# Side-chain replacements in a minibinder for dihydrofolate reductase

The starting design is an 89-residue minibinder modelled against bacterial dihydrofolate reductase.

Target sequence: MKYIIVAYDRNRLIGANNELLWQGEMAADMRHFKETTTGNAVIMGRKTFESIGRPLPNRQNIVISRQALKIVGVQVAHSIEDAFEQSDANKDIYVIGGGQIYNQALPVVNKVIATEIDVDLSGDTYFPELPGKWTEEARENHVADEKNKYNYSFVTYTKQQ

Starting design: MSAFERLRDLFLRILAEKGLSEKSEPSAAFYAVQLIAAVQETKDEEKARELVRKVAKKFGLSKEEQEKLEREAVEFVKAINAGLDDDLQ

Predicted complex (target, then binder):
């Protein structure tokens, strides 16, 4: 099954200056991401891969790039379509960013797994609004605590039809 | 600071001292990712040292720089093998 997994603030902000948001501030989101994607395929743009700084362990890492990447543990795809074709047919597939890659994936994924973080931050990269065919399937609300600076919700959106 | 971050930051600092930057082609960041990915895949301390020795020759590292880089690469492998390596921190 094809998914997007994403975390964004109240304004759908996902990034600032090629930096990951919440760096160490939202432990539940980091754990949720790891538990959800481990054992499966992850598809990302080159800038997202460079921000992460290494292949994510225990996952099939597919990076969309027009240029060859000579990185052990990384498969290069030239388009979102190519990336899906290279993915292991027996595994779920998670598109993990960035903004341009999310825009390309939305027409073809079945679900969006979102972490909605109750904060207003400043940045330059946003997750697109979901078209009218998308509906909220599930929501788990959580309050801030010692390891999670902000209130947050795990939300699943599904594409109708 | 995680073992991944220490290895990354050390190598980026060494590359900067050798005149590589994010404007270089390949960039300093690319070389850092390349080393880290290869070390991560080995899961073996001696193979990690061998990779660092190749890098040290390629970029002209001093003996002191090479020894530091080997130590951090080995600590990274130890963390992976002990199950202490997180995705991102």
């Amino acid at each position: 099954m094809k998914y997007i997994i994403v975390a964004y603030d109240r304004n759908r902000l996902i990034g600032a200056n090629n930096e990951l948001l919440w760096q160490g501030e939202m432990a539940a989101d980091m754990r949720h991401f790891k538990e959800t994607t481990t054992g499966n395929a992850v598809i990302m743009g080159r800038k997202t891969f460079e921000s992460i700084g290494r292949p994510l362990p225990n996952r099939q890492n597919i990076v969309i790039s027009r240029q060859a990447l000579k990185i052990v543990g990384v498969q290069v795809a030239h388009s979102i379509e190519d990336a899906f074709e290279q993915s292991d047919a027996n595994k779920d597939i998670y598109v993990i960013g960035g903004g341009q890659i999310y825009n390309q994936a939305l027409p073809v994924v079945n679900k969006v797994i979102a972490t909605e973080i109750d904060v207003d931050l400043s940045g330059d990269t946003y997750f697109p609004e979901l078209p009218g065919k998308w509906t909220e399937e599930a929501r788990e609300n959580h309050v801030a605590d010692e390891k999670n600076k902000y209130n947050y919700s795990f939300v699943t959106y599904t594409k109708q039809q | 600071m995680s073992a991944f971050e220490r290895l990354r930051d050390l190598f980026l600092r060494i590359l900067a001292e050798k005149g590589l930057s994010e404007k270089s082609e390949p960039s300093a960041a690319f070389y850092a990712v390349q080393l880290i990915a290869a070390v991560q895949e080995t899961k073996d301390e001696e193979k990690a040292r061998e990779l660092v020795r190749k890098v040290a020759k390629k970029f002209g590292l001093s003996k002191e720089e090479q020894e530091k880089l080997e130590r951090e690469a080995v600590e990274f492998v130890k963390a992976i093998n002990a199950g202490l390596d997180d995705d991102l921190q």

The binder's helix 2 lies across target F49, G53 to P55, and K70 to V72. Binder F4, in helix 1, rests on target G53 and R54, while the binder's C-terminal loop reaches target K34, R54 and R59.

All complexes here are computed models, so the binding outcomes are predictions rather than measurements. Each variant is made from, and compared with, the incumbent, the best design so far.

## Variant 1

Problem: Explain what A to G at position 37 does to binding.

Solution: It is predicted to impair binding. Binder A37, in helix 2, packs against target P55, whereas glycine only grazes P55 and V72. Losing the methyl group probably loosens the fit, and glycine also tends to destabilize helices.

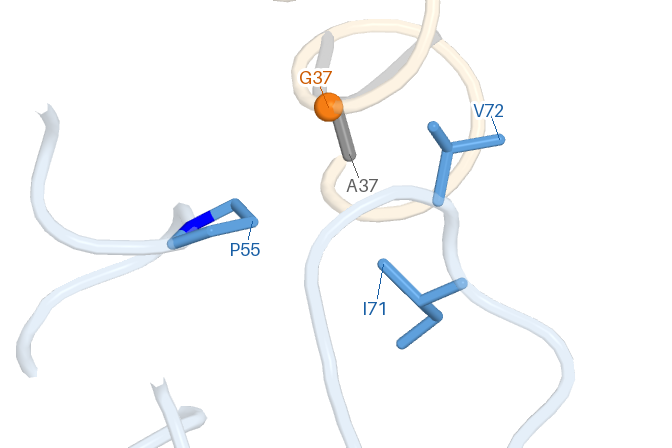
A to G at position 37 near target P55, I71 and V72, with the old side chain gray, the new one orange and target residues blue. Only one of the repeated predictions is pictured each time, with dashes for its possible hydrogen bonds; the text follows the consensus of the predictions, so the two can differ.

## Variant 2

Problem: I need a binder at least as good as the incumbent. Does F to D at position 76 clear that bar?

Solution: No, it is predicted to fall short. Binder F76, in helix 4, only brushes target R54, and aspartate makes no lasting contact. Binder F4 also loses target G53, so the ring may help position the binder's helices.

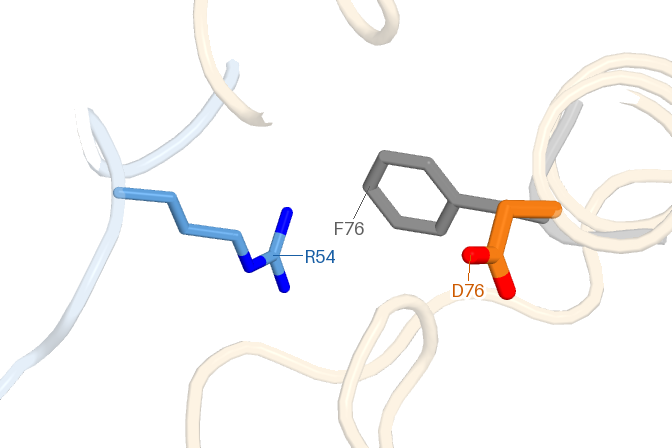
F to D at position 76, with target R54.

## Variant 3

Problem: Identify the impact of A to W at position 37 on binding strength.

Solution: Predicted strength drops sharply. The variant cannot be placed reliably on the target. Tryptophan is probably too bulky for the space alanine fills against target P55.

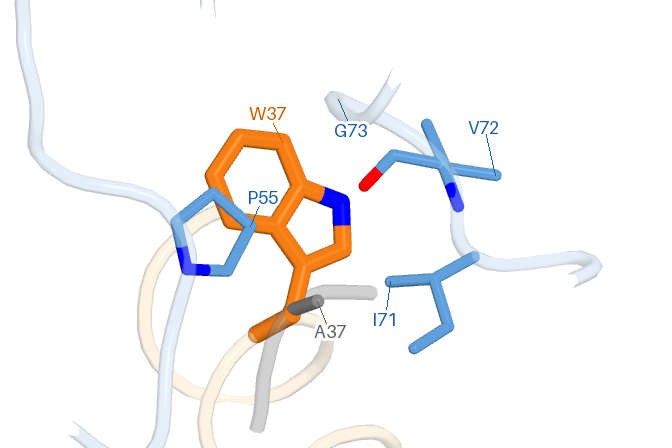
A to W at position 37, with target P55, I71, V72 and G73.

## Variant 4

Problem: Explain what Q to M at position 34 does to binding.

Solution: It impairs modelled binding. Binder Q34, in helix 2, hydrogen-bonds to the backbone of target K70 and packs against I71. Methionine merely skims K70, and its lack of an amide for that bond is a likely cause.

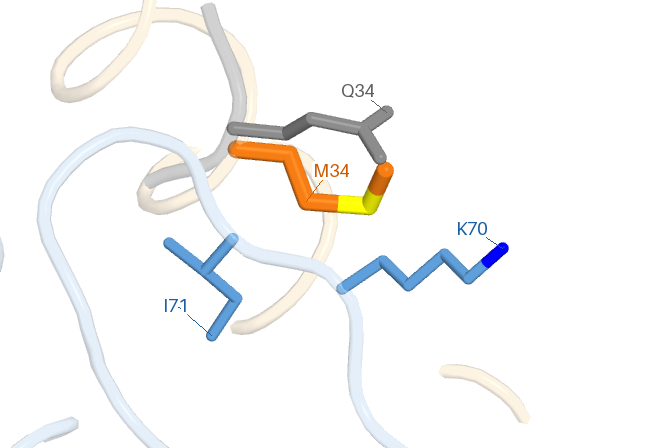
Q to M at position 34, with target K70 and I71.

## Variant 5

Problem: Does A to Q at position 37 at least match the incumbent?

Solution: No, it is predicted to fall far short, and its placement is uncertain. Glutamine is slimmer than tryptophan but apparently still too large to sit against target P55.

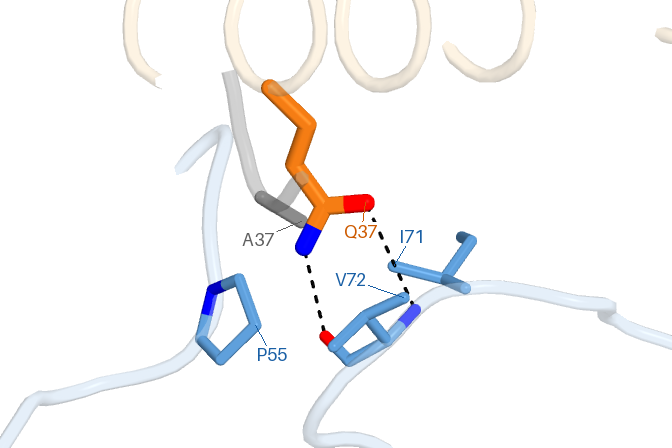
A to Q at position 37, with target P55, I71 and V72.

## Variant 6

Problem: Identify the impact of E to Y at position 41 on binding strength.

Solution: Predicted strength increases, and this variant becomes the incumbent. Binder E41, in helix 2, packs only on target V72, while tyrosine also covers P55 and G73. An aromatic ring plausibly suits this nonpolar patch better than a carboxylate.

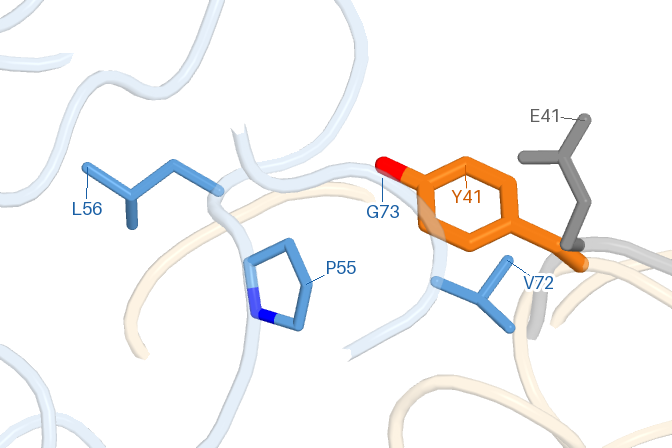
E to Y at position 41, with target P55, L56, V72 and G73.

## Variant 7

Problem: Explain what A to E at position 38, together with Y to W at position 41, does to binding.

Solution: Predicted binding is about unchanged, so the incumbent stays. Binder E38 rests against target V72, which alanine scarcely reaches. Tryptophan keeps target V72 and G73 but loses P55. The replacements may both be neutral or may offset each other.

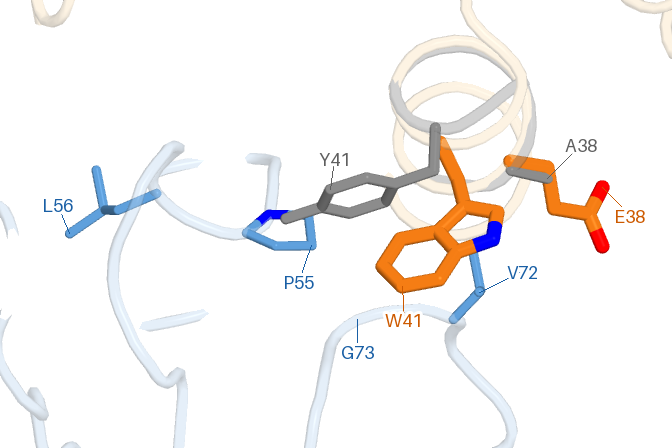
Y to W at position 41 and A to E at position 38, with target P55, L56, V72 and G73.

## Variant 8

Problem: Does F to L at position 30 hold its own against the incumbent?

Solution: Yes, it roughly matches it in the prediction, without displacing it. Binder F30, in helix 2, packs on target L69 and I71, while leucine only lightly touches R46, E50 and I71. Binder Q34 gains packing on target I71, which may compensate.

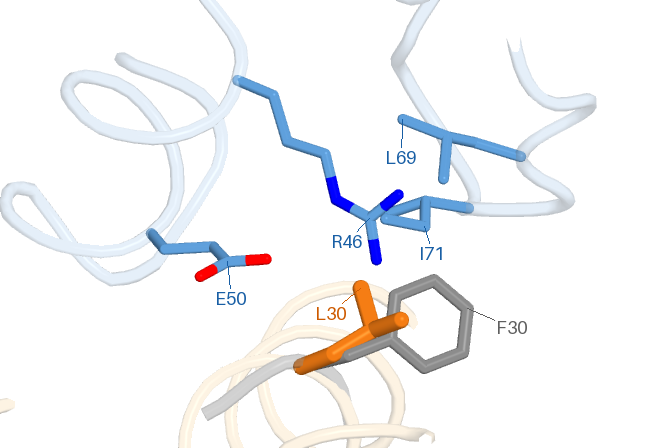
F to L at position 30, with target R46, E50, L69 and I71.

## Variant 9

Problem: Identify the impact of V to A at position 33 on binding strength.

Solution: Computed strength increases, and the replacement joins Y41 in the incumbent. Alanine keeps valine's contacts with target F49 and G53 but gives up I71, and binder I36 gains packing on target R54. The smaller side chain may let helix 2 settle more comfortably, and alanine also favors helices.

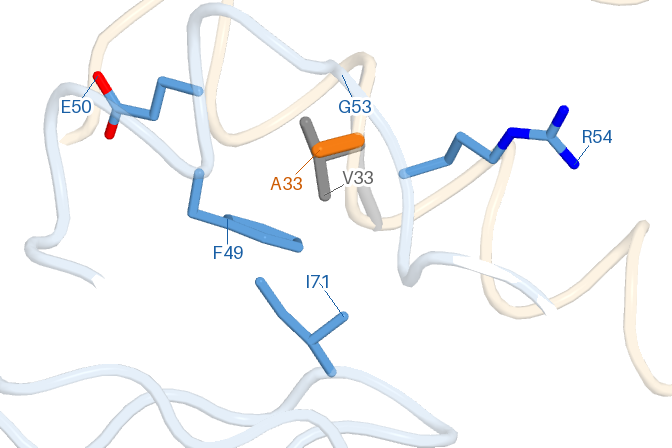
V to A at position 33, with target F49, E50, G53, R54 and I71.

## Variant 10

Problem: Explain what A to M at position 37 does to binding.

Solution: It severely impairs predicted binding, leaving no trustworthy arrangement of the complex. Methionine is flexible and nonpolar, which suggests that size is the obstacle beside target P55.

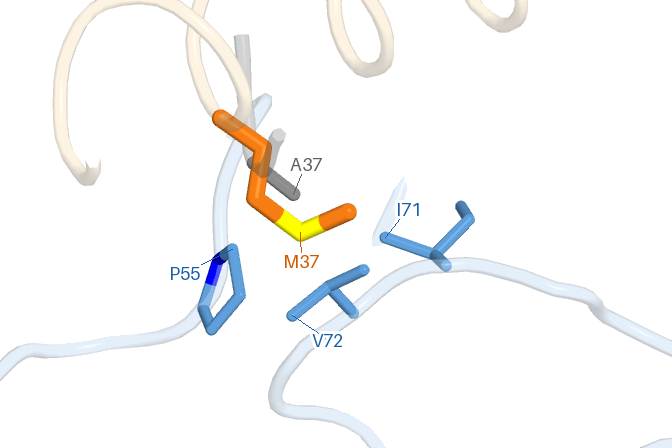
A to M at position 37, with target P55, I71 and V72.

## Variant 11

Problem: Is the variant with F to T at position 76 at least as good as the incumbent?

Solution: No, it is predicted to be far weaker. As with aspartate, the faint contact with target R54 disappears and binder F4 loses target G53. These small changes hardly explain so large a drop, which again suggests a structural role for the ring.

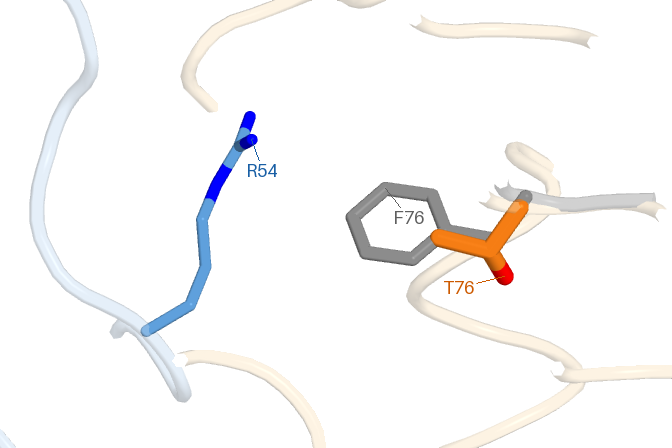
F to T at position 76, with target R54.

## Variant 12

Problem: Identify the impact of E to L at position 25, together with D to N at position 87, on binding strength.

Solution: Predicted strength is essentially unaffected, and neither replacement is kept. Leucine drops binder E25's salt bridge to target R46. Asparagine gives up binder D87's bridge to target R59 and packing on K34, only grazing M30 and R54. Both bridges come from loops, where exposure to water may limit their value.

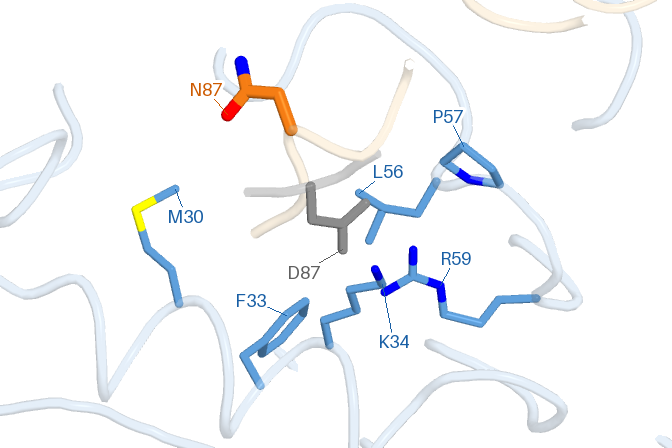
D to N at position 87, with target M30, F33, K34, L56, P57 and R59.

## Variant 13

Problem: Explain what A to T at position 33, together with A to K at position 37, does to binding.

Solution: Expected binding is greatly impaired, and no dependable placement emerges. Both replacements add bulk where alanines meet target F49, G53 and P55. Lysine fits the pattern of crowding at position 37, but neither replacement is isolated here.

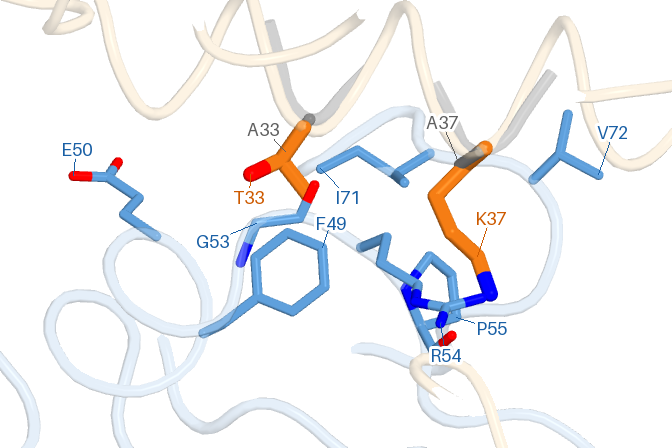
A to T at position 33 and A to K at position 37, laid onto the earlier design's pose, with target F49, E50, G53, R54, P55, I71 and V72.

## Variant 14

Problem: Does D to Q at position 86 meet the incumbent's standard?

Solution: Yes, it is predicted to tie, so the incumbent remains. Binder D86 only brushes target K34 and R54 in this comparison. Q86 hydrogen-bonds to target R54 through backbone, which needs no particular side chain. Binder Y41 loses target P55 and G73 without a net cost.

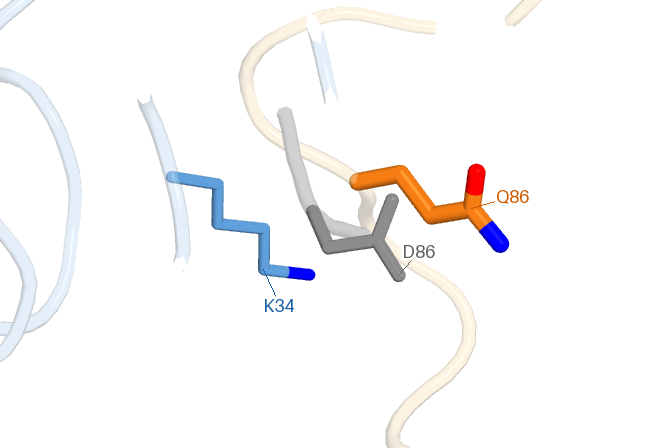
D to Q at position 86, with target K34.

## Variant 15

Problem: Identify the impact of F to L at position 30, together with T to E at position 42, on binding strength.

Solution: Predicted strength increases, and both replacements enter the incumbent. Leucine packs on target F49, E50 and L69, where phenylalanine meets L69 and I71. Binder position 42, in helix 2, holds no target contact before or after, and binder Y41 loses target P55 and G73. Leucine alone was neutral before A33 arrived, so the gain could reflect that new neighbor, the glutamate, or both.

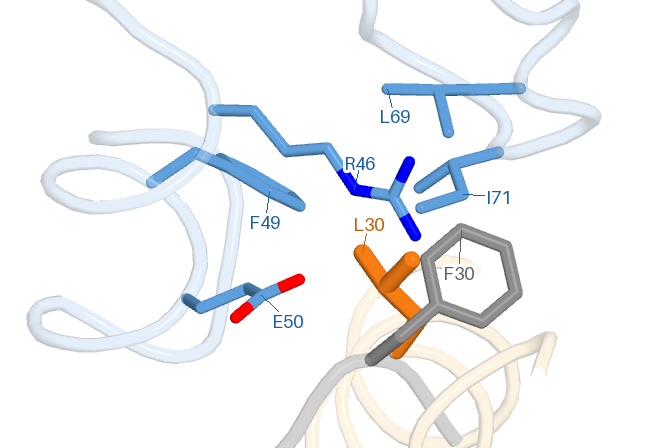
F to L at position 30, with target R46, F49, E50, L69 and I71.

## Variant 16

Problem: Explain what E to I at position 25 does to binding.

Solution: It leaves predicted binding about the same and is not kept. Binder E25 forms a salt bridge with target R46 and a hydrogen bond with Q67, while isoleucine just grazes Q67. These polar links again appear dispensable.

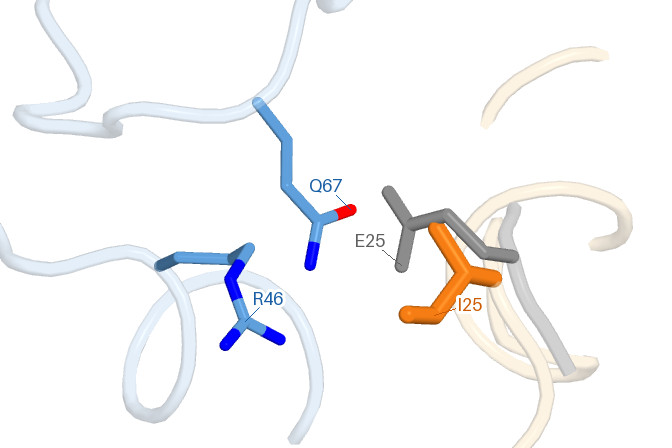
E to I at position 25, with target R46 and Q67.

## Variant 17

Problem: Does Q to H at position 89 keep pace with the incumbent?

Solution: Yes, the prediction puts them level, and the incumbent stands. The binder's terminal Q89 hydrogen-bonds to target D29 and packs on target F33, whereas histidine lies against target M30. A flexible chain end may simply trade one resting place for another.

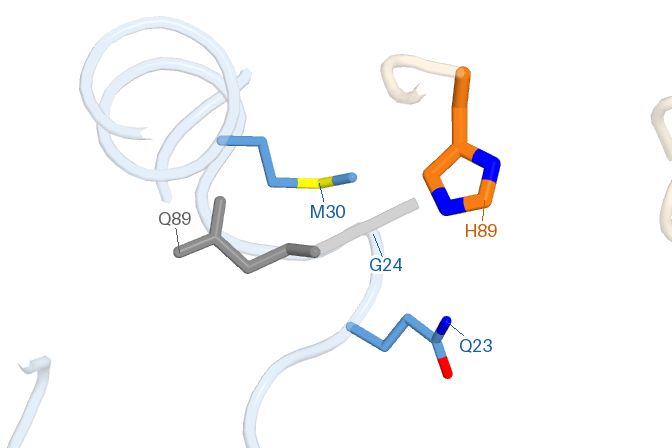
Q to H at position 89, with the old binder laid onto the new pose and target Q23, G24 and M30 drawn.

## Variant 18

Problem: Identify the impact of A to M at position 38, together with D to V at position 86, on binding strength.

Solution: Computed strength is about the same, so neither is adopted. Methionine adds packing on target V72. Valine exchanges binder D86's salt bridge to target K34 and backbone hydrogen bond to R54 for a backbone hydrogen bond to K34. Binder D87 also loses target K34 and R59. The added packing may offset these losses, or both may matter little.

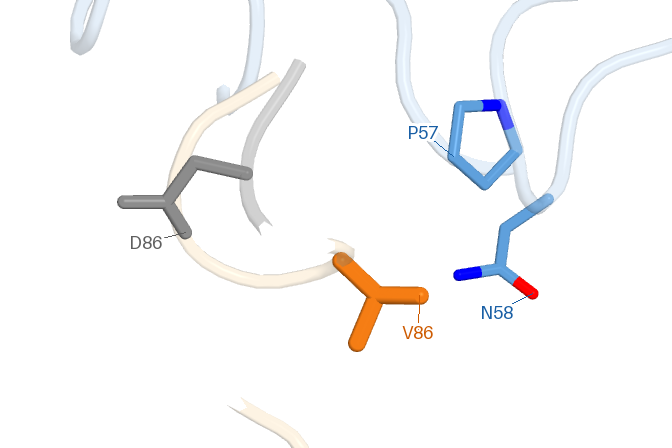
D to V at position 86, with the old binder laid onto the new pose and target P57 and N58 drawn.

## The best design and what the target favors

The best design carries L30, A33, Y41 and E42. Its interface is modelled with confidence, and it is predicted to bind far better than the start.

Final sequence: MSAFERLRDLFLRILAEKGLSEKSEPSAALYAAQLIAAVQYEKDEEKARELVRKVAKKFGLSKEEQEKLEREAVEFVKAINAGLDDDLQ

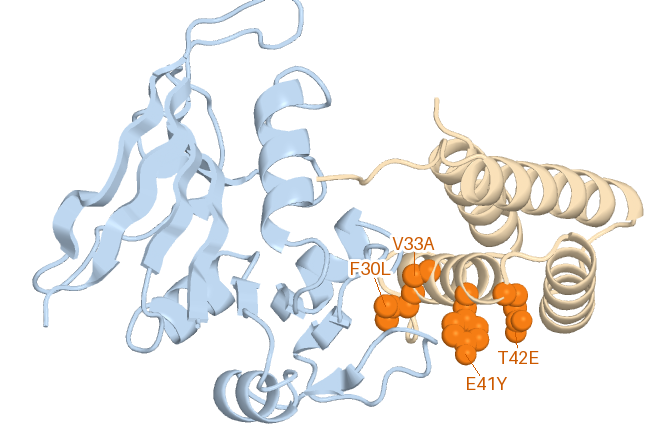
The whole final complex, with the target pale blue, the binder pale orange and side chains that differ from the start as orange spheres.

The predictions favor a closely fitted helix 2, with alanine at binder position 33 against target F49 and G53, and alanine at 37 against target P55. At 37, avoid glycine and especially larger side chains. They also favor an aromatic ring at binder position 41 over target V72, and glutamine at 34 to bond with the backbone of target K70. Leucine at binder position 30 fits beside target F49, E50 and L69, though its benefit appears only alongside A33 and E42.

Binder F4, I36, Q40 and D85 surround target R54 in both the starting and final models, but none is tested by replacement. Keep binder F76 despite its faint contact, since both smaller polar replacements weaken predicted binding. Binder positions 25, 38, 86, 87 and 89 tolerate the changes tried, so the predictions favor preserving the helix's fit over any single salt bridge tested in the loops.